# Tuning a helical minibinder against a bacterial ankyrin repeat protein

The target is an ankyrin repeat domain-containing protein from the Pirellulaceae, and the sequence used may be just one domain of it. The binder is a 72-residue miniprotein.

Target: MLVLVALVGGVLTAWRHWVFWPAQQERLGELILVSFPKPQMVDEIETMVRHNPALMNQQGLMTWAAMYGSSEFCEDLLDAGCDPNESS

Starting binder: SEEFYEILEELREKVENFDGSPKIKQLLYKFLDILEEFIKALDETDDEEERIEYIMIIDHIIGNIIKLMAKH

Predicted structure:
Amino acid sequence: MLVLVALVGGVLTAWRHWVFWPAQQERLGELILVSFPKPQMVDEIETMVRHNPALMNQQGLMTWAAMYGSSEFCEDLLDAGCDPNESS
Amino acid sequence: SEEFYEILEELREKVENFDGSPKIKQLLYKFLDILEEFIKALDETDDEEERIEYIMIIDHIIGNIIKLMAKH
Repeated sequence: MLVLVALVGGVLTAWRHWVFWPAQQERLGELILVSFPKPQMVDEIETMVRHNPALMNQQGLMTWAAMYGSSEFCEDLLDAGCDPNESS
Repeated sequence: SEEFYEILEELREKVENFDGSPKIKQLLYKFLDILEEFIKALDETDDEEERIEYIMIIDHIIGNIIKLMAKH
């Protein structure tokens, strides 16, 4: 029982690391290149990043936040350790 | 536009005198640099639709700078 649960947990962890998160990073990179996102798209991007902190190091995300994002989201990125001097 | 450059210089002075977190101050300097780039782009663009788009971005960046300073 415990060995089987550990193997399933290991497979799910590997899938999240090697498949799910790289796909989400690629999608985020595409989304932040859209000019003049509507308010609903801005909310979706901010929610996606807030729920998935691994995405907060995405190149260009802080510049996107300055142009279209909320000041609260800019703070969230800074608190997560995003370097404001790193730009794409 | 001369008006946006005046706003930029006023904001630079306010950021220079900002007493809050060093990390927030560093972010504010970056946002001022981005703001200046868009003000320059606005001055170089003749297309009315593009000019409106740049003004909207400039206004948004100014808003973020002010909100960050007011909160911190």

The site combines a largely nonpolar helical surface (target M62, T63, A66, M67, Y68, C74 and L78) with a polar patch (S71, E72 and E75) and loop residues including F36, G69 and P84. The binder meets it with its second and third helices. All structures, and the interface assessments behind each outcome, are computed rather than measured. Each round is compared with the parent, the best design up to that point.

## Round 1: I34V/L68V

Binder I34, in helix 2, rests against target T63, while L68, in helix 3, lies against target S71 and E75. Both mutations shorten a nonpolar side chain.

The pair is predicted to be advantageous and becomes the parent. V34 grazes target A66 and M67, and V68 only brushes S71 and E75. Binder K30 gains a hydrogen bond to target T63, and K23 gains one to the backbone of target L78, although some nonpolar contacts lapse. Smaller side chains may let the helices settle differently, but neither mutation can be credited alone.

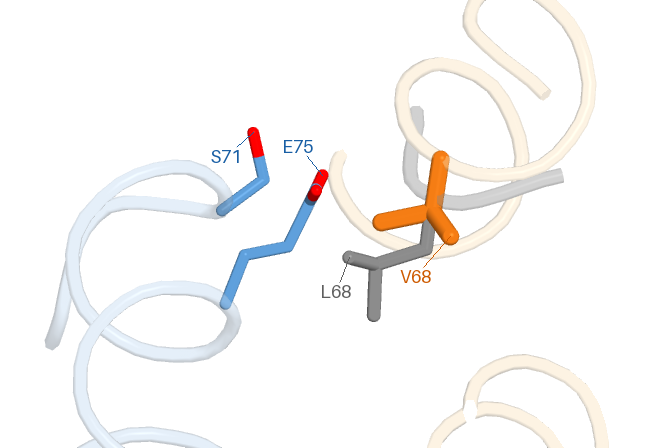
L68V beside target S71 and E75, with the old side chain in gray, the new one in orange and target residues in blue. Only one of the repeated predictions is pictured each time, with dashes for its possible hydrogen bonds; the text goes by what most predictions agree on, which may be fewer bonds.

## Round 2: E53M/V68K

In helix 3, binder E53 leans on target F36, and V68 lightly touches target S71 and E75. One mutation removes a charge and the other adds one.

A large loss is predicted, and the parent stays. The variant has no reliable bound model, so contacts cannot explain the result. Placing a lysine near a glutamate is evidently no guarantee of improvement.

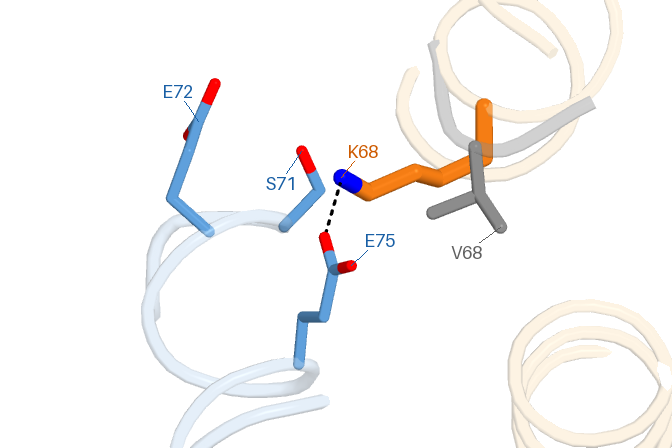
V68K with target S71, E72 and E75.

## Round 3: Y54S

Binder Y54, in helix 3, lies against target F36. Serine removes its aromatic ring.

The mutation is predicted to be tolerated, with no real gain, and is not kept. S54 makes no consistent contact with the target, while binder H60 picks up target M67. The ring seems dispensable, perhaps because binder E53 and I57 also cover F36.

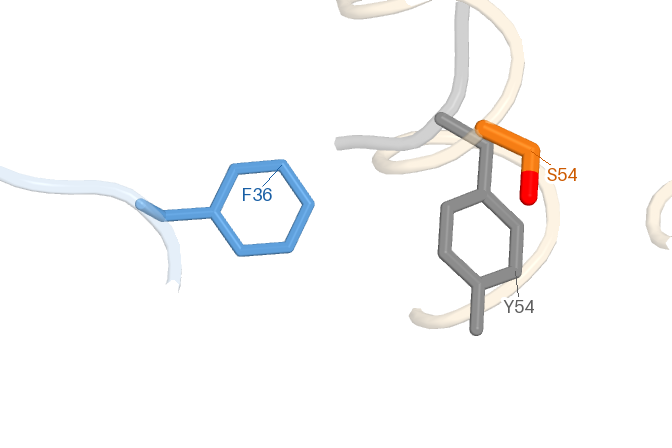
Y54S next to target F36.

## Round 4: K30N

From helix 2, binder K30 lies along target T63 and P84, hydrogen bonding to T63 and to the backbone of P84.

The variant is predicted to bind worse and is set aside. N30 keeps both interactions with P84 but loses T63. Asparagine is probably too short to span the target's helix and loop as lysine does.

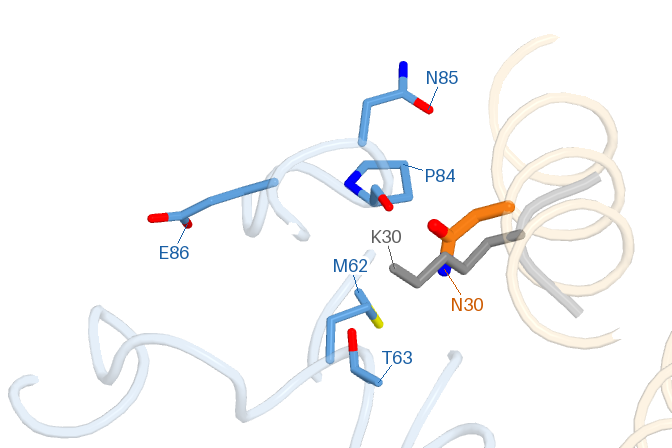
K30N among target M62, T63, P84, N85 and E86.

## Round 5: N64S/H72M

Binder N64, in helix 3, touches target S71 and hydrogen bonds to the backbone of G69 and S71. The binder's terminal H72 contacts and hydrogen bonds to target E75.

Together the mutations are predicted to be severely damaging, leaving the parent in place. No dependable complex emerges. Serine has less reach than asparagine, and methionine lacks histidine's hydrogen-bonding groups, so either could be responsible.

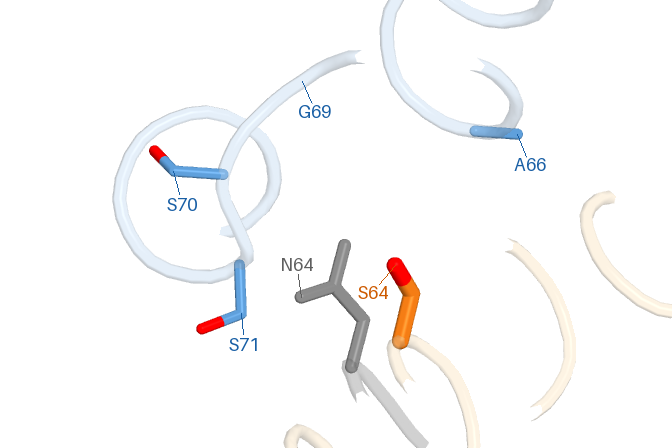
N64S near target A66, G69, S70 and S71.

## Round 6: K23Q/F31N

In helix 2, binder K23 lies against target L78 and hydrogen bonds to its backbone. F31 sits on target A66 and C74.

The result is a predicted loss, and neither mutation is kept. Q23 still touches L78 but lacks the hydrogen bond, while N31 only skims A66. A small amide is probably poor cover for this nonpolar patch, though the two effects cannot be separated.

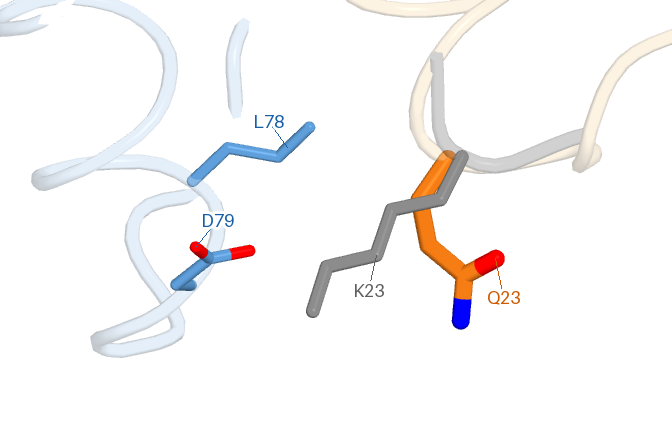
K23Q beside target L78 and D79.

## Round 7: F31V/E53P

Binder F31 covers target A66 and C74, and E53 contacts target F36.

This variant is predicted to bind far worse and is dropped. Its position on the target is too uncertain to read contacts from. Valine could leave a gap where the ring was, and proline, lacking a backbone amide hydrogen, could disturb helix 3.

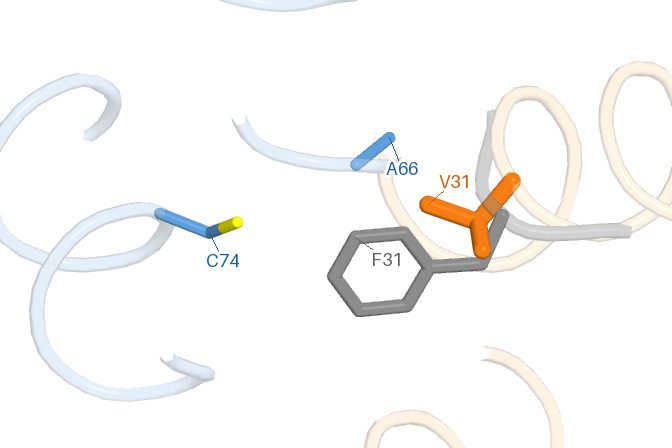
F31V with target A66 and C74, the variant laid onto the parent's pose.

## Round 8: I24D

Binder I24, in helix 2, makes only glancing contact with target E75 and L78.

Aspartate here is predicted to be severely damaging, so isoleucine stays. D24 puts a negative charge close to target E75. Binder H72 loses its hold on that glutamate, and K23 loses its hydrogen bond to target L78. Repulsion is the likely cause, showing how even a marginal contact position can constrain charge.

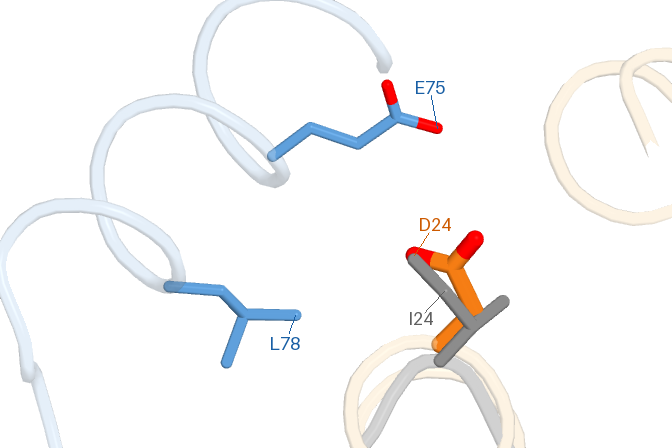
I24D near target E75 and L78.

## Round 9: L27I

Binder L27, in helix 2, nestles among target M62, C74 and L78. Isoleucine has the same size but branches closer to the backbone.

A large predicted loss follows, and the parent is unchanged. I27 keeps M62 and L78 but trades C74 for P84. Binder K30 loses target T63 and its nonpolar contact with P84, and new contacts elsewhere do not compensate. The altered branching probably shifts how helix 2 sits, so shape appears to matter as well as hydrophobicity.

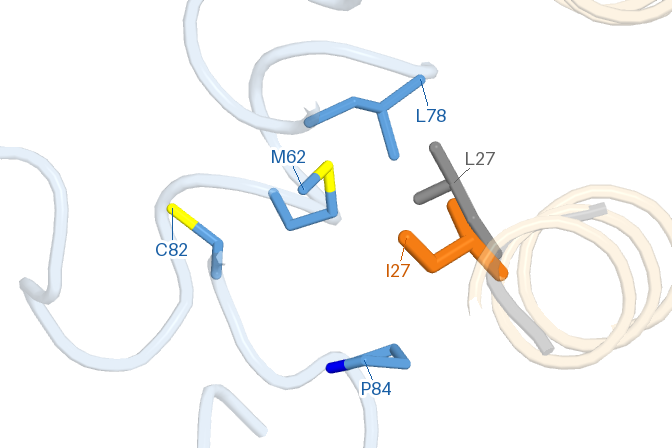
L27I among target M62, L78, C82 and P84, with the old binder laid onto the new pose.

## Round 10: I61W/K71H

In helix 3, binder I61 just reaches target A66 and M67, while K71 lies against target E75 and forms a salt bridge with it.

The pair is predicted to bind much worse and is discarded. The modelling finds no convincing bound arrangement. Tryptophan may crowd the interface, and the shorter, mostly neutral histidine is a poor substitute in a salt bridge.

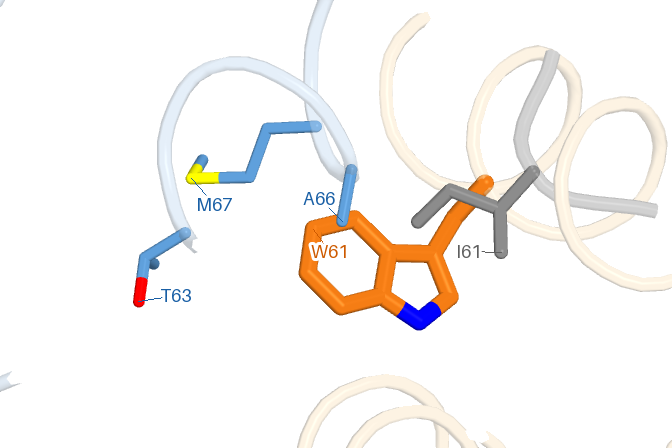
I61W with target T63, A66 and M67.

## Round 11: I61W

The tryptophan now comes alone, replacing the binder isoleucine that grazes target A66 and M67.

Again a large loss is predicted, without a trustworthy complex, and the parent stands. I61W is therefore enough to account for the previous result, leaving the effect of K71H unknown. A light contact need not mean spare room, and the indole ring may simply not fit.

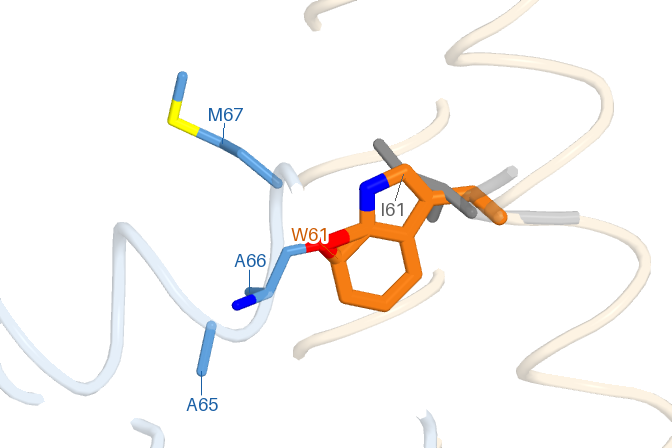
I61W beside target A65, A66 and M67.

## Round 12: F31R

Arginine replaces the binder phenylalanine that rests on target A66 and C74.

The mutation is predicted to be highly damaging and is not carried forward. No binding mode can be assigned with confidence. Burying a charge against this nonpolar patch would be costly, which may explain the result.

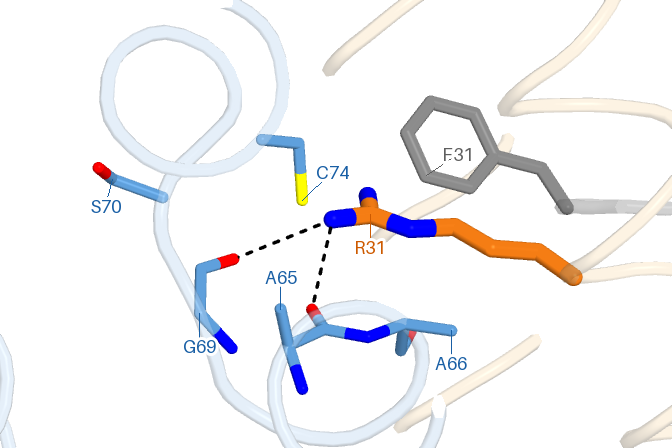
F31R among target A65, A66, G69, S70 and C74.

## Round 13: I55T/K71R

Binder I55, in helix 3, has no lasting contact with the target. K71 forms its salt bridge with target E75.

Here the outcome is a predicted gain, and the variant becomes the parent. T55 also stays clear of the target, but R71 forms salt bridges with target E72 and E75 and hydrogen bonds to S71. Arginine's broad guanidinium group can serve several partners at once. That is the likelier source of the gain, although a contribution from I55T cannot be excluded.

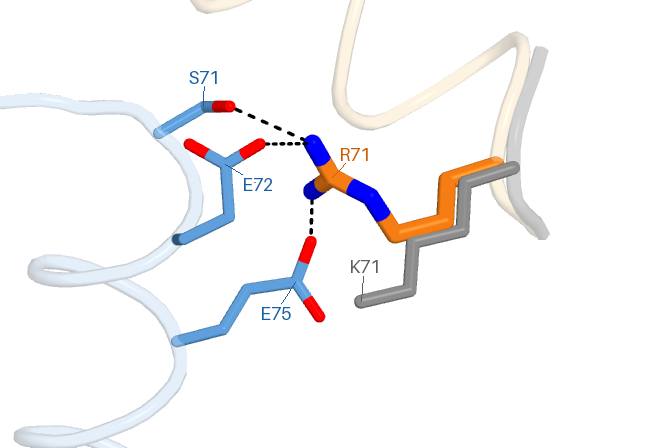
K71R facing target S71, E72 and E75.

## Round 14: H60W

Binder H60, in helix 3, touches target M67 and Y68 and hydrogen bonds to the backbone of Y68 and G69.

Tryptophan is predicted to be advantageous, and this design takes over as parent. W60 preserves those hydrogen bonds and lies across target Y68 and G69, though it no longer touches M67. Binder V34 settles more fully onto target A66 and M67, while a few contacts elsewhere are lost. Glycine leaves the target backbone exposed, which probably suits a broad, flat ring that can also donate a hydrogen bond.

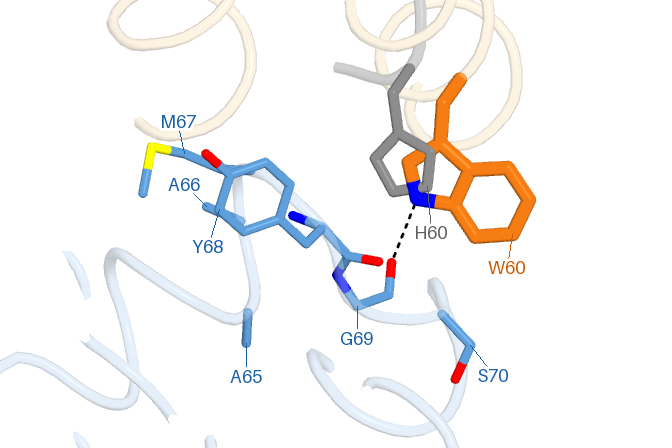
H60W with target A65, A66, M67, Y68, G69 and S70.

## Round 15: E53I/R71L

Binder E53 contacts target F36, and R71 engages target S71, E72 and E75. Both become nonpolar.

The variant is predicted to bind far worse, so the parent is retained. No credible bound model results. Leucine cannot form arginine's salt bridges, a plausible cause, but E53I may also contribute.

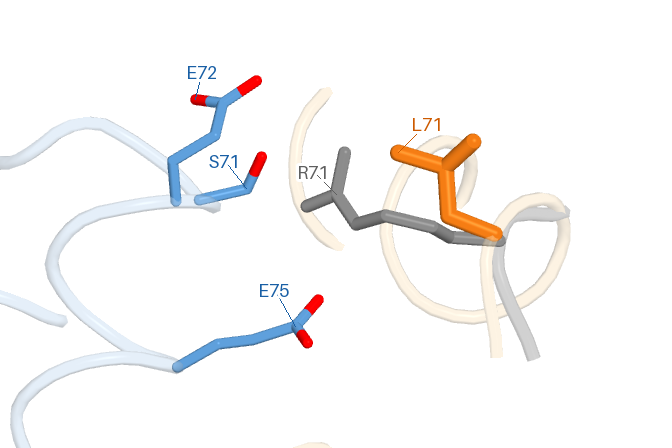
R71L with target S71, E72 and E75, the variant laid onto the parent's pose.

## Round 16: F31Y/Y54F

Binder F31, on target A66 and C74, gains a hydroxyl group, while Y54, on target F36, loses one.

The exchange is predicted to be tolerated but brings no clear benefit, and is not adopted. Both rings keep their partners. At position 31, the ring itself seems to be what counts.

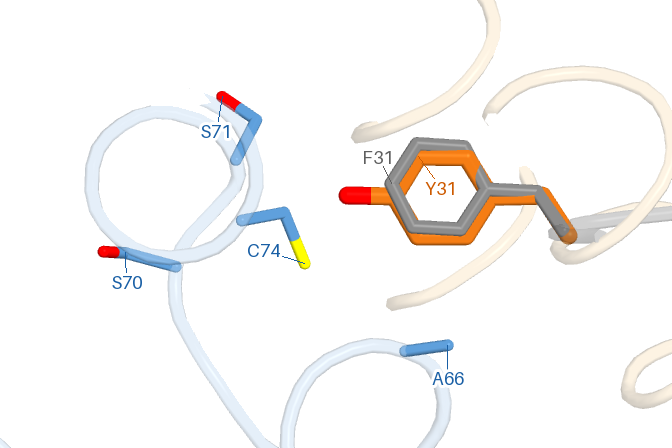
F31Y among target A66, S70, S71 and C74.

## Round 17: I24S/F31Y

Binder I24 brushes target E75 and L78, and F31 covers target A66 and C74.

This combination gives a predicted loss and is left behind. Y31 retains its contacts, but S24 no longer reliably reaches the target. Binder K23 loses its hydrogen bond to target L78, and V34 slips off target A66. Since F31Y was tolerated alongside Y54F, suspicion falls on I24S. Both polar replacements at position 24 coincide with loss of the K23 bond, suggesting that isoleucine helps seat this end of the helix.

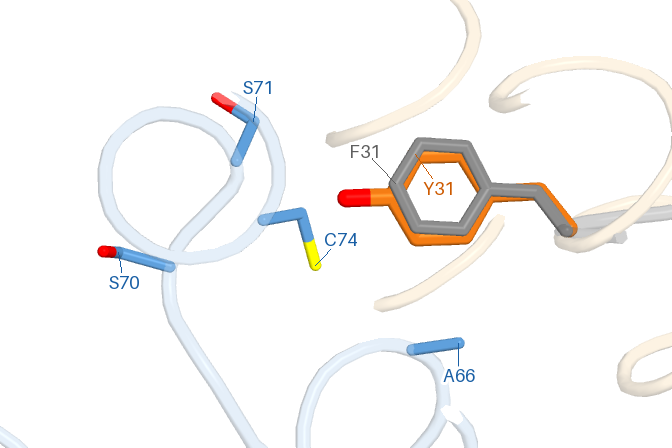
F31Y beside target A66, S70, S71 and C74.

## Round 18: Q26N

Binder Q26, in helix 2, rests against target P84. Asparagine keeps the amide on a shorter side chain.

Predicted binding is essentially unchanged, and the parent remains. N26 only lightly touches target P84 and N85, suggesting that close contact here contributes little.

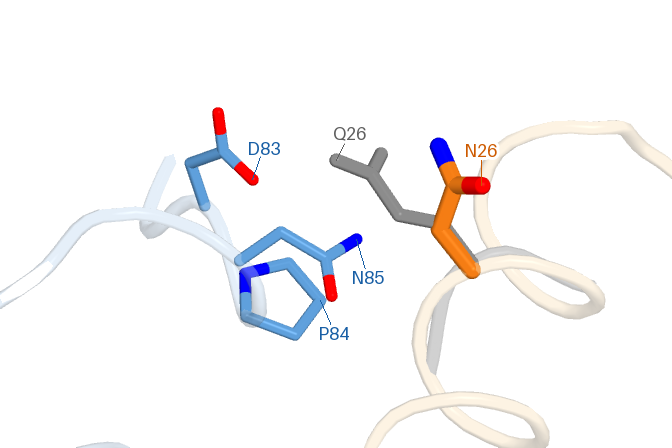
Q26N near target D83, P84 and N85.

## Round 19: L27F/V68R

Binder L27 fits against target C74 and L78, while V68 skims target S71 and E75. Both mutations add bulk.

The pair is predicted to be severely damaging and is not kept. The complex is too uncertain to show why. Phenylalanine may overfill the space at position 27, or arginine may crowd position 68.

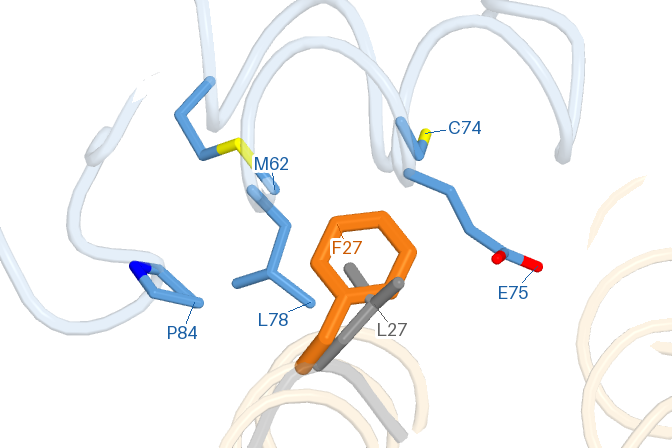
L27F with target M62, C74, E75, L78 and P84, the variant laid onto the parent's pose.

## What this target wants from a binder

The best design is the parent from round 14, carrying I34V/I55T/H60W/L68V/K71R. It is predicted to bind far better than the starting design, and its interface is modelled with confidence.

Final binder: SEEFYEILEELREKVENFDGSPKIKQLLYKFLDVLEEFIKALDETDDEEERIEYTMIIDWIIGNIIKVMARH

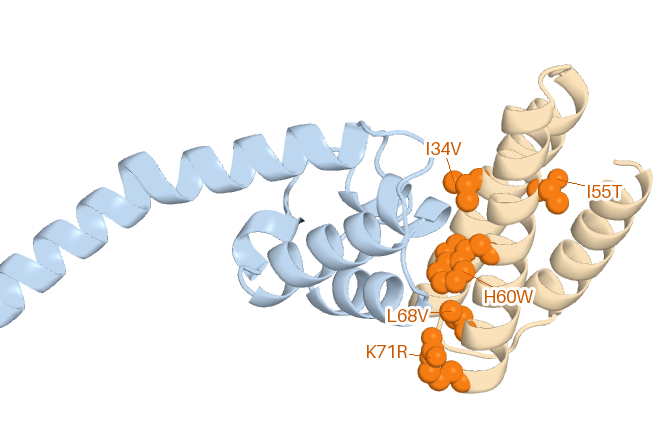
The final complex, with the target in pale blue, the binder in pale orange and side chains that differ from the start as orange spheres.

On binder helix 2, the predictions favor closely fitted nonpolar side chains: leucine at 27 against target C74 and L78, an aromatic ring at 31 over A66 and C74, and isoleucine at 24. Position 30 benefits from lysine's reach between target T63 and P84.

On helix 3, they favor tryptophan at 60 over target Y68 and G69, and a long, positive side chain at 71, with arginine engaging target S71, E72 and E75. Valines at 34 and 68 were favored as a pair. Binder K23, N64 and H72 supply further hydrogen bonds, though none was tested alone. Positions 26 and 54 appear more forgiving.

The predictions argue against a negative charge at binder position 24, isoleucine at 27, asparagine at 30, arginine at 31 and tryptophan at 61. Long, positive residues at 68 and replacements for E53 appeared only in pairs predicted to be damaging, so they warrant caution, but their individual effects remain unknown.